Engineer: A phenylalanine on one of the target's strands sits at the centre of this site, surrounded by binder side chains. The target is a DUF192 domain-containing protein from Pseudomonas, and the design is a 63-residue minibinder.

Target: MLNRCLPALLLGSVLTAPAHSADCRLSFQNGATLDLPVATTEAAQAQGLTGRADPGRGMLFLWTTPAVRFVWMKNTPALLEAAWIGADGVIQSVQELEPHTTTKHSSLRPALAIIEVPRGQFANLGIERGSTITGSTCFNL

Starting binder: MTEEEREQFEKFRRAFARAAREAGHDPEDFSESAFRALFERYKDLSEEELVRVLRRPFKNIRH

The two are predicted to dock like this:
Amino acid sequence: MLNRCLPALLLGSVLTAPAHSADCRLSFQNGATLDLPVATTEAAQAQGLTGRADPGRGMLFLWTTPAVRFVWMKNTPALLEAAWIGADGVIQSVQELEPHTTTKHSSLRPALAIIEVPRGQFANLGIERGSTITGSTCFNL
Amino acid sequence: MTEEEREQFEKFRRAFARAAREAGHDPEDFSESAFRALFERYKDLSEEELVRVLRRPFKNIRH
């Protein structure tokens, strides 16, 4: 019995604190997964990936209610693509985003979230219009 | 396109342009899909209602 070691292993609890709310894991019907930083505040969403030549894993933009939303690539050097998520968890559209442009892009219908990733990643994961999210660690379907 | 549809479209186009300019944007600097999505959703609103509902989203462009 290692009960005397439990207090020391509780350091693991402190060191392995529950998943940070800044990340969201998405699971798709085809078995693909995405684990992305999530922007839920107006400030984080306005900042997005601005100024980043290396976007890392990308970003999930998440709202509490579906609405028609706008994004642009102002001051954003990365090569990105975006996927709009409906309240039903279905990918509405995938759009290529051109670096350093101020063109306002929008969802076709009210969207709950936007996934932005390095260009080509959706194809690599088999994610396209009609792809269905089956699980999420940061919002309910 | 019927005369009513033309008038509805022109009303929307005016309100869209007004809301965009009030938010500091060029009305021509929106993707065609963005314009179409808003038209399909809001085409039945009055011009004043359109400007009102578009004001906030046009000021809050996300990355």

How do they meet?

Analyst: All structures and binding effects here are inferred by computation, not observed. That target residue is Phe70, against which the binder's Phe30, Leu38, Pro57, Phe58 and Ile61 gather. The binder's loop before helix 2 pairs with the backbone of target Lys104, and its tail pairs with that of Phe70 and Trp72.

Engineer: With this as the parent sequence, what does H63Q do at the binder's tip?

Analyst: His63 touches target Gly48 and Thr50 and hydrogen-bonds to Gln45, Leu49, Thr76 and Glu116. The variant ranks about the same, so histidine stays. Gln63 keeps only the backbone bond to Gln45, suggesting that the other contacts add little in this setting.

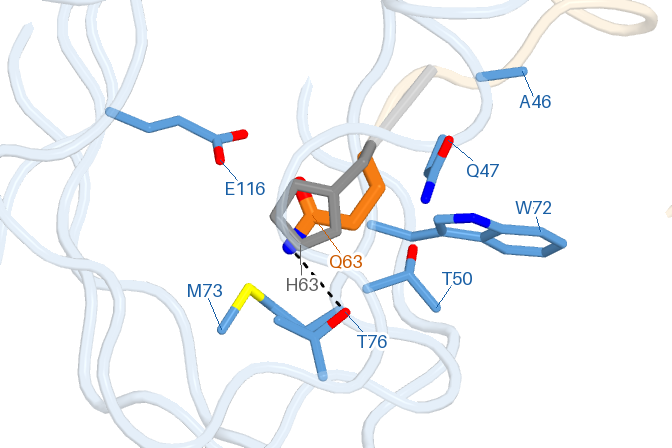
H63Q near target Thr50, Thr76 and Glu116, with the old side chain gray, the new one orange and target residues blue. Throughout, dashed lines are the polar contacts of just the one model drawn; some don't hold up in repeat predictions, and the text doesn't count them.

Engineer: And F30E, in the binder's loop?

Analyst: Phe30 lies against target Phe70 and Lys104. Predicted binding is weaker with glutamate. No reliable pose emerges, but a carboxylate is probably a poor substitute for a ring beside an aromatic face and lysine's hydrocarbon stem.

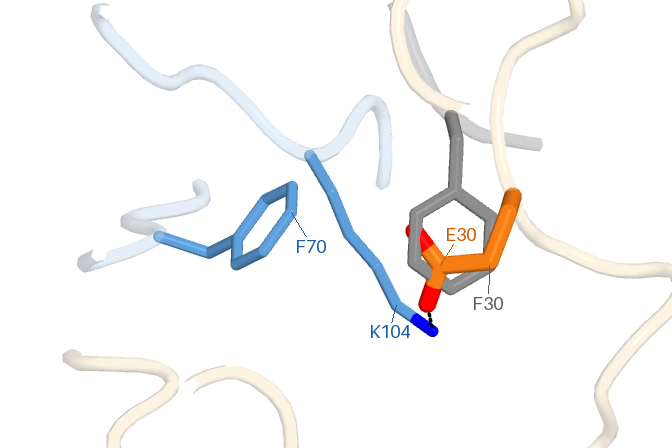
F30E beside target Phe70 and Lys104.

Engineer: What about L38A in helix 2 with R62I in the tail?

Analyst: Leu38 touches target Val68 and Phe70, while Arg62 rests on Gln45 and Trp63 and pairs with the backbone of Phe70 and Trp72. This variant ranks far better and becomes the parent sequence. Ile62 keeps the pairing and nestles among target Phe61, Trp63, Phe70 and Val71; Ala38 makes no lasting contact. A branched hydrocarbon plausibly suits that nonpolar pocket better than arginine, though neither change is tested alone.

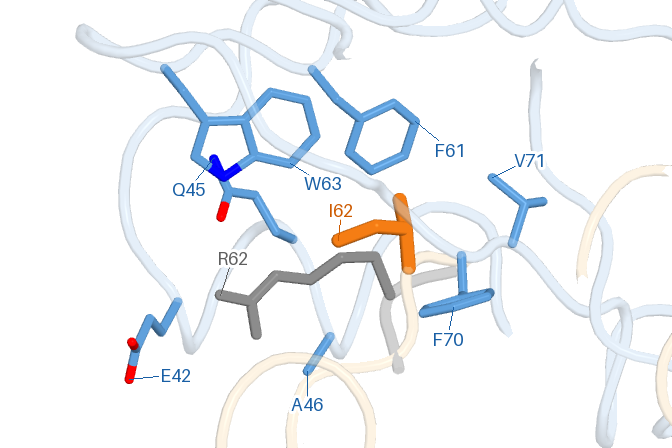
R62I among target Phe61, Trp63, Phe70 and Val71.

Engineer: How do F30A, R36E, A37L and R56L fare together?

Analyst: Phe30 meets target Phe70 and Lys104, Arg36 grazes Leu108, Ala37 sits against it, and Arg56 in helix 3 forms a salt bridge with Glu42. The set is predicted to destabilize the complex greatly. Its pose is uncertain; losing the ring, losing the bridge or crowding Leu108 could each contribute.

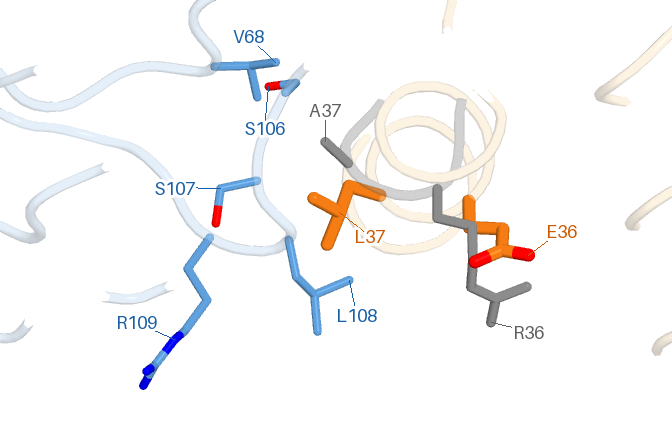
A37L and R36E near target Ser107 and Leu108, with the variant laid onto the parent's pose.

Engineer: S31T adds just a methyl group to the loop. What follows?

Analyst: Ser31 hydrogen-bonds to the backbone of target Lys104 through both its own backbone and its hydroxyl, and touches His105. Threonine ranks far worse and cannot be placed with confidence. Branching so near the main chain may disturb this close pairing.

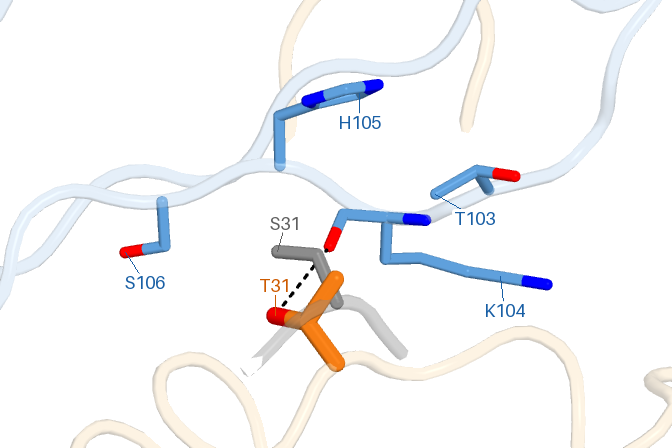
S31T beside target Lys104 and His105.

Engineer: What does A34Y do in helix 2?

Analyst: Ala34 fits against target Phe70 and His105. Tyrosine is predicted to weaken binding. It reaches Phe70 and Leu108, but binder Ser31 loses its backbone pairing with Lys104, and binder Asp29 its bonds to Thr103. The bulky ring probably pries the neighbouring loop away.

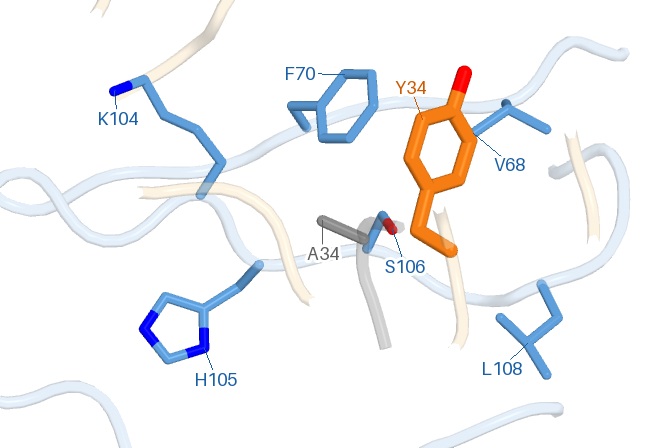
A34Y among target Phe70, His105 and Leu108.

Engineer: And H25F in the loop with I62Y?

Analyst: His25 leans on target Trp72 and Lys104, and Ile62 occupies the nonpolar pocket. Predicted binding is much weaker, with no dependable pose. Tyrosine may be too large for the pocket, though the histidine change could also matter.

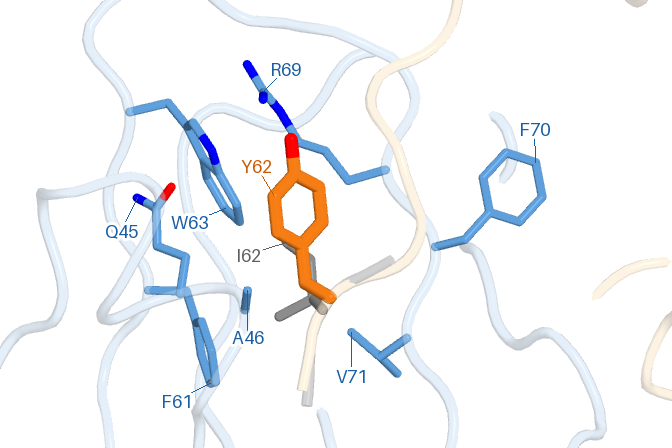
I62Y near target Phe61, Trp63 and Val71.

Engineer: What happens with S31Q and R56K?

Analyst: Ser31 bonds to the backbone of target Lys104, and Arg56 pairs with Glu42. The variant ranks far worse. Lys56 preserves the salt bridge. Gln31 keeps the backbone pairing and lies along target Thr103 to His105, but the bond from serine's hydroxyl is gone. That loss is a plausible cause, though not an isolated one.

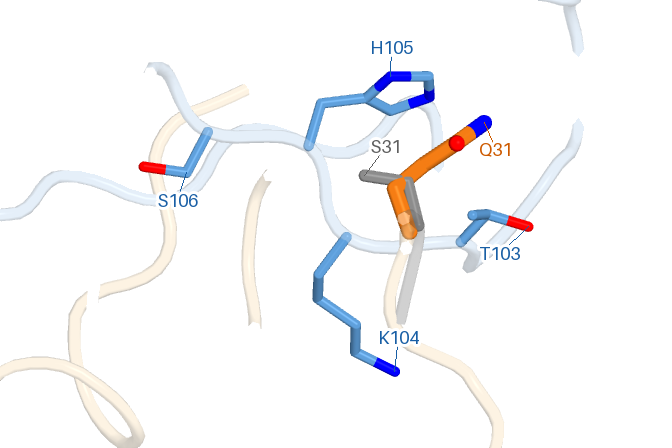
S31Q alongside target Thr103, Lys104 and His105.

Engineer: Suppose F30S, A34F, I62F and H63N come together?

Analyst: Phe30, Ala34 and Ile62 all touch target Phe70. In this parent sequence, His63 hydrogen-bonds to target Gln45, Ala46, Trp72 and Lys74. The combination is predicted to weaken binding sharply. It has no clear pose, perhaps because so much of the packing around Phe70 is reshaped at once.

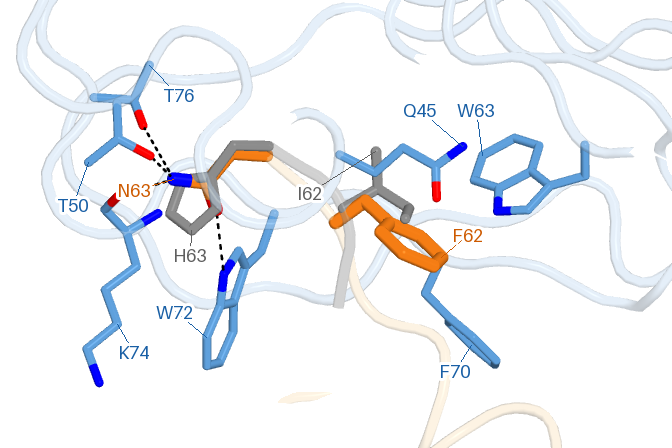
H63N and I62F near target Trp63, Phe70 and Trp72.

Engineer: How about S31T, R36K, N60Y and I61V?

Analyst: Ser31 holds target Lys104 and Arg36 brushes Leu108. In the tail, Asn60 hydrogen-bonds to target Glu42, and Ile61 covers Phe70, Val71 and Trp72. This variant ranks far worse, its placement unresolved. S31T alone has a similar effect, so we learn little about the other changes.

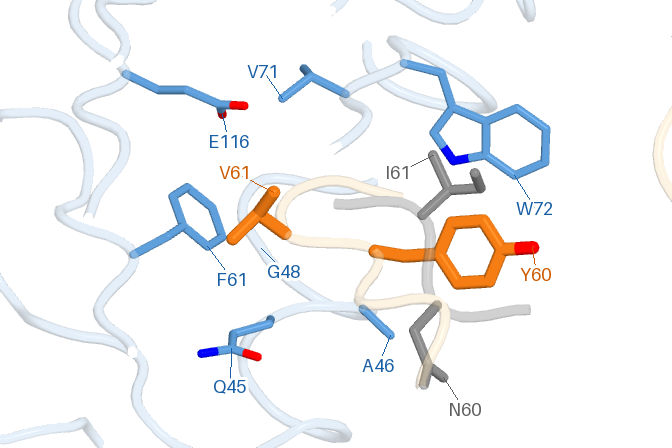
I61V and N60Y near target Gln45, Val71 and Trp72, with the variant laid onto the parent's pose.

Engineer: What does H63I do by itself?

Analyst: Besides its hydrogen bonds, His63 contacts target Gln47 and Thr50. Isoleucine is predicted to destabilize the complex severely, leaving no trustworthy pose. Since glutamine is tolerated in the starting design, the position may need hydrogen-bonding ability more than histidine itself, although the parent sequences differ.

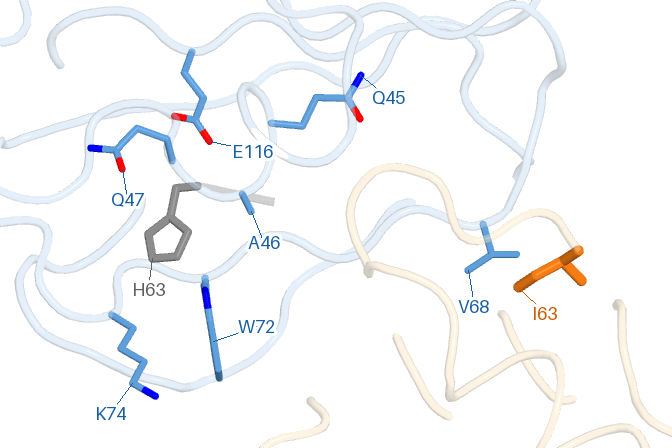
H63I near target Ala46, Trp72 and Lys74, with the variant laid onto the parent's pose.

Engineer: And S33I, early in helix 2?

Analyst: Ser33 hydrogen-bonds to target Gln95 and the backbone of Ser106. Predicted binding is stronger, and the change joins the parent sequence. Ile33 lies against target Ser107 and Leu108, while binder Glu40 loses its contact with that leucine. Covering nonpolar surface probably gains more than polar bonds that water can replace.

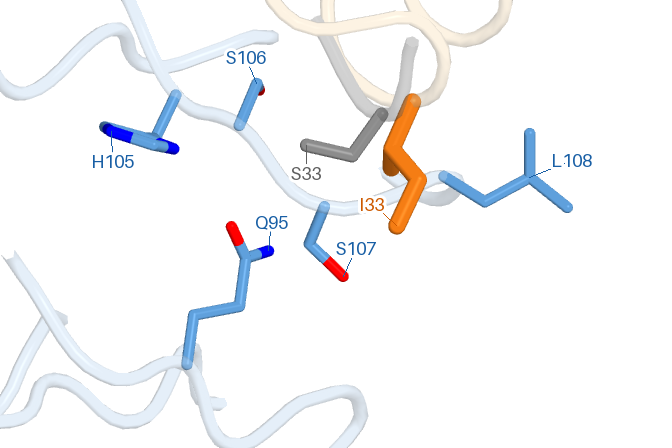
S33I near target Gln95, Ser107 and Leu108.

Engineer: What comes of D29E, R41E, L50I and N60H?

Analyst: Asp29 in the loop bonds to target Thr102, Thr103 and Lys104. Arg41 in helix 2 touches Val68, Asn60 bonds to Glu42, and Leu50 in helix 3 has no regular target partner. The variant ranks better, and all these changes carry forward. Glu29 keeps the Thr102 bond and both the salt bridge and backbone pairing with Lys104, but releases Thr103. Glu41 still meets Val68, His60 rests on Glu42, and Ile50 stays off the interface. These contacts do not explain the gain.

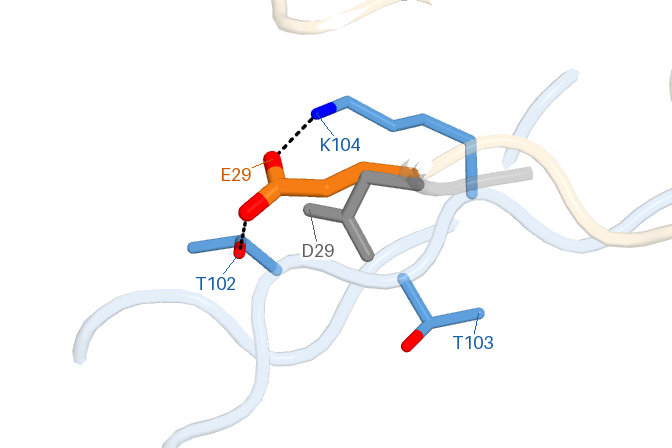
D29E beside target Thr102, Thr103 and Lys104.

Engineer: What about F58E in helix 3 with H63M?

Analyst: Phe58 presses on target Phe70, and His63 bonds to Gln45, Ala46, Trp72 and Lys74. Predicted binding is far weaker. The binder shifts, with Glu58 only skimming target Ala46, and Met63 touching Trp72 and pairing with the backbone of Leu49. Lost aromatic packing and lost polar bonds may both contribute.

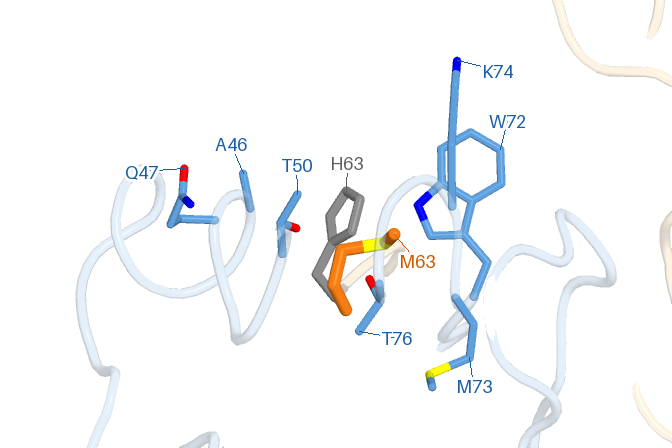
H63M near target Ala46, Thr50 and Trp72.

Engineer: How do E29Q, F30L, S31N and E41A compare?

Analyst: Glu29, Phe30 and Ser31 all engage target Lys104, while Glu41 touches Val68. The variant ranks far worse and has no settled pose. Removing the loop's charge, ring and hydroxyl together probably loosens its hold on that lysine.

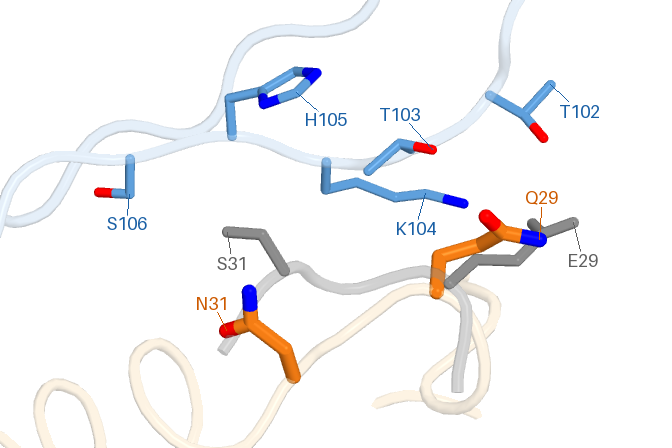
S31N and E29Q near target Thr102 and Lys104, with the variant laid onto the parent's pose.

Engineer: And A34N?

Analyst: Ala34 now sits against target Phe70, His105 and Ser106. Asparagine is predicted to destabilize the complex. The binder moves, Asn34 hydrogen-bonds to target Arg129, and binder Glu29 loses Thr102 and Lys104. As with tyrosine, a larger side chain here seems incompatible with the loop's fit.

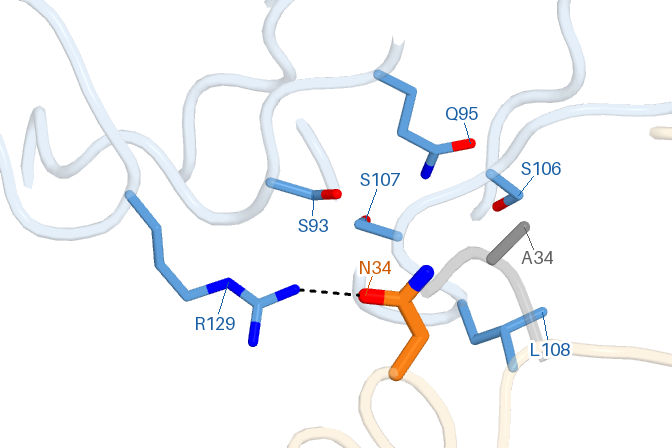
A34N near target Ser106, Leu108 and Arg129, with the old binder laid onto the new pose.

Engineer: What if A38L restores the leucine, alongside E41T?

Analyst: Ala38 scarcely reaches target Val68 and Phe70, and Glu41 contacts Val68. The pair ranks far worse. Leu38 regains both contacts, but Thr41 has no steady partner, binder Ile62 loses Phe70, and binder Ala34 loses His105. Leucine may act as a wedge, though its effect cannot be separated from threonine's.

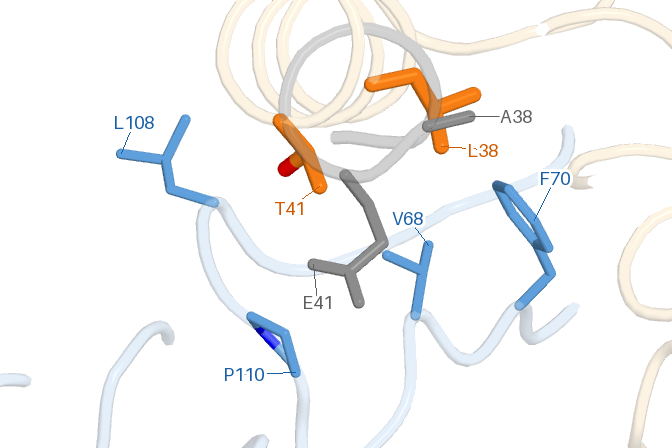
A38L and E41T near target Val68, Phe70 and Pro110.

Engineer: What does H25A do with I62Y?

Analyst: His25 touches target Trp72 and Lys104, and Ile62 sits by Phe61 and Trp63. These changes are predicted to weaken binding greatly, and the pose is undetermined. Tyrosine crowding the pocket is again plausible, but both variants carrying it also remove His25.

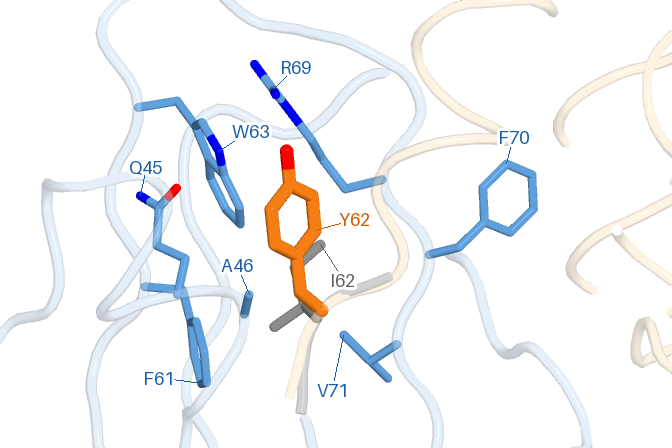
I62Y among target Phe61, Trp63, Phe70 and Val71.

Engineer: Which design ranks best overall?

Analyst: The one carrying D29E, S33I, L38A, R41E, L50I, N60H and R62I. It ranks far better than the start, and its interface is predicted with confidence.

Final binder: MTEEEREQFEKFRRAFARAAREAGHDPEEFSEIAFRAAFEEYKDLSEEEIVRVLRRPFKHIIH

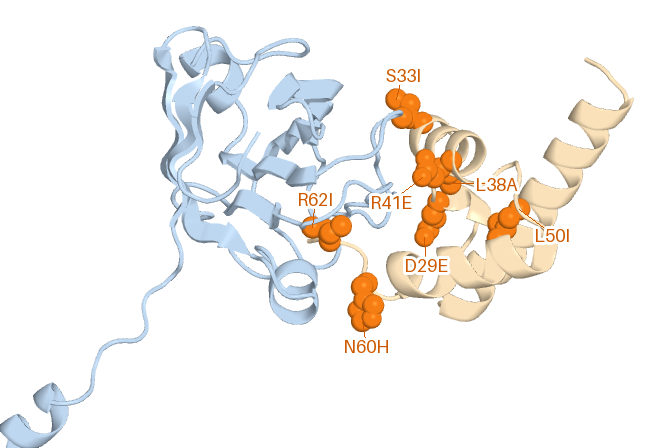
The final complex, with the target pale blue, the binder pale orange and side chains that differ from the start as orange spheres.

Engineer: So what does this target want from a binder?

Analyst: The predictions favor nonpolar cover for target Phe70, supplied by binder Phe30, Pro57, Phe58 and Ile61, with backbone pairing on either side. In the binder's loop, they favor a small serine at 31 and an acidic residue at 29 to hold target Lys104, with His25 alongside. In the tail, they favor a polar hydrogen-bonding residue at 63 and isoleucine at 62, whose gain appears jointly with alanine at 38. Along helix 2, they favor isoleucine at 33 over target Leu108 and a small alanine at 34.

Single changes argue against glutamate at 30, branching at 31, larger residues at 34 and isoleucine at 63. Aromatic rings at 62, glutamate at 58 and leucine at 38 also look unfavorable, but that evidence comes only from combined changes.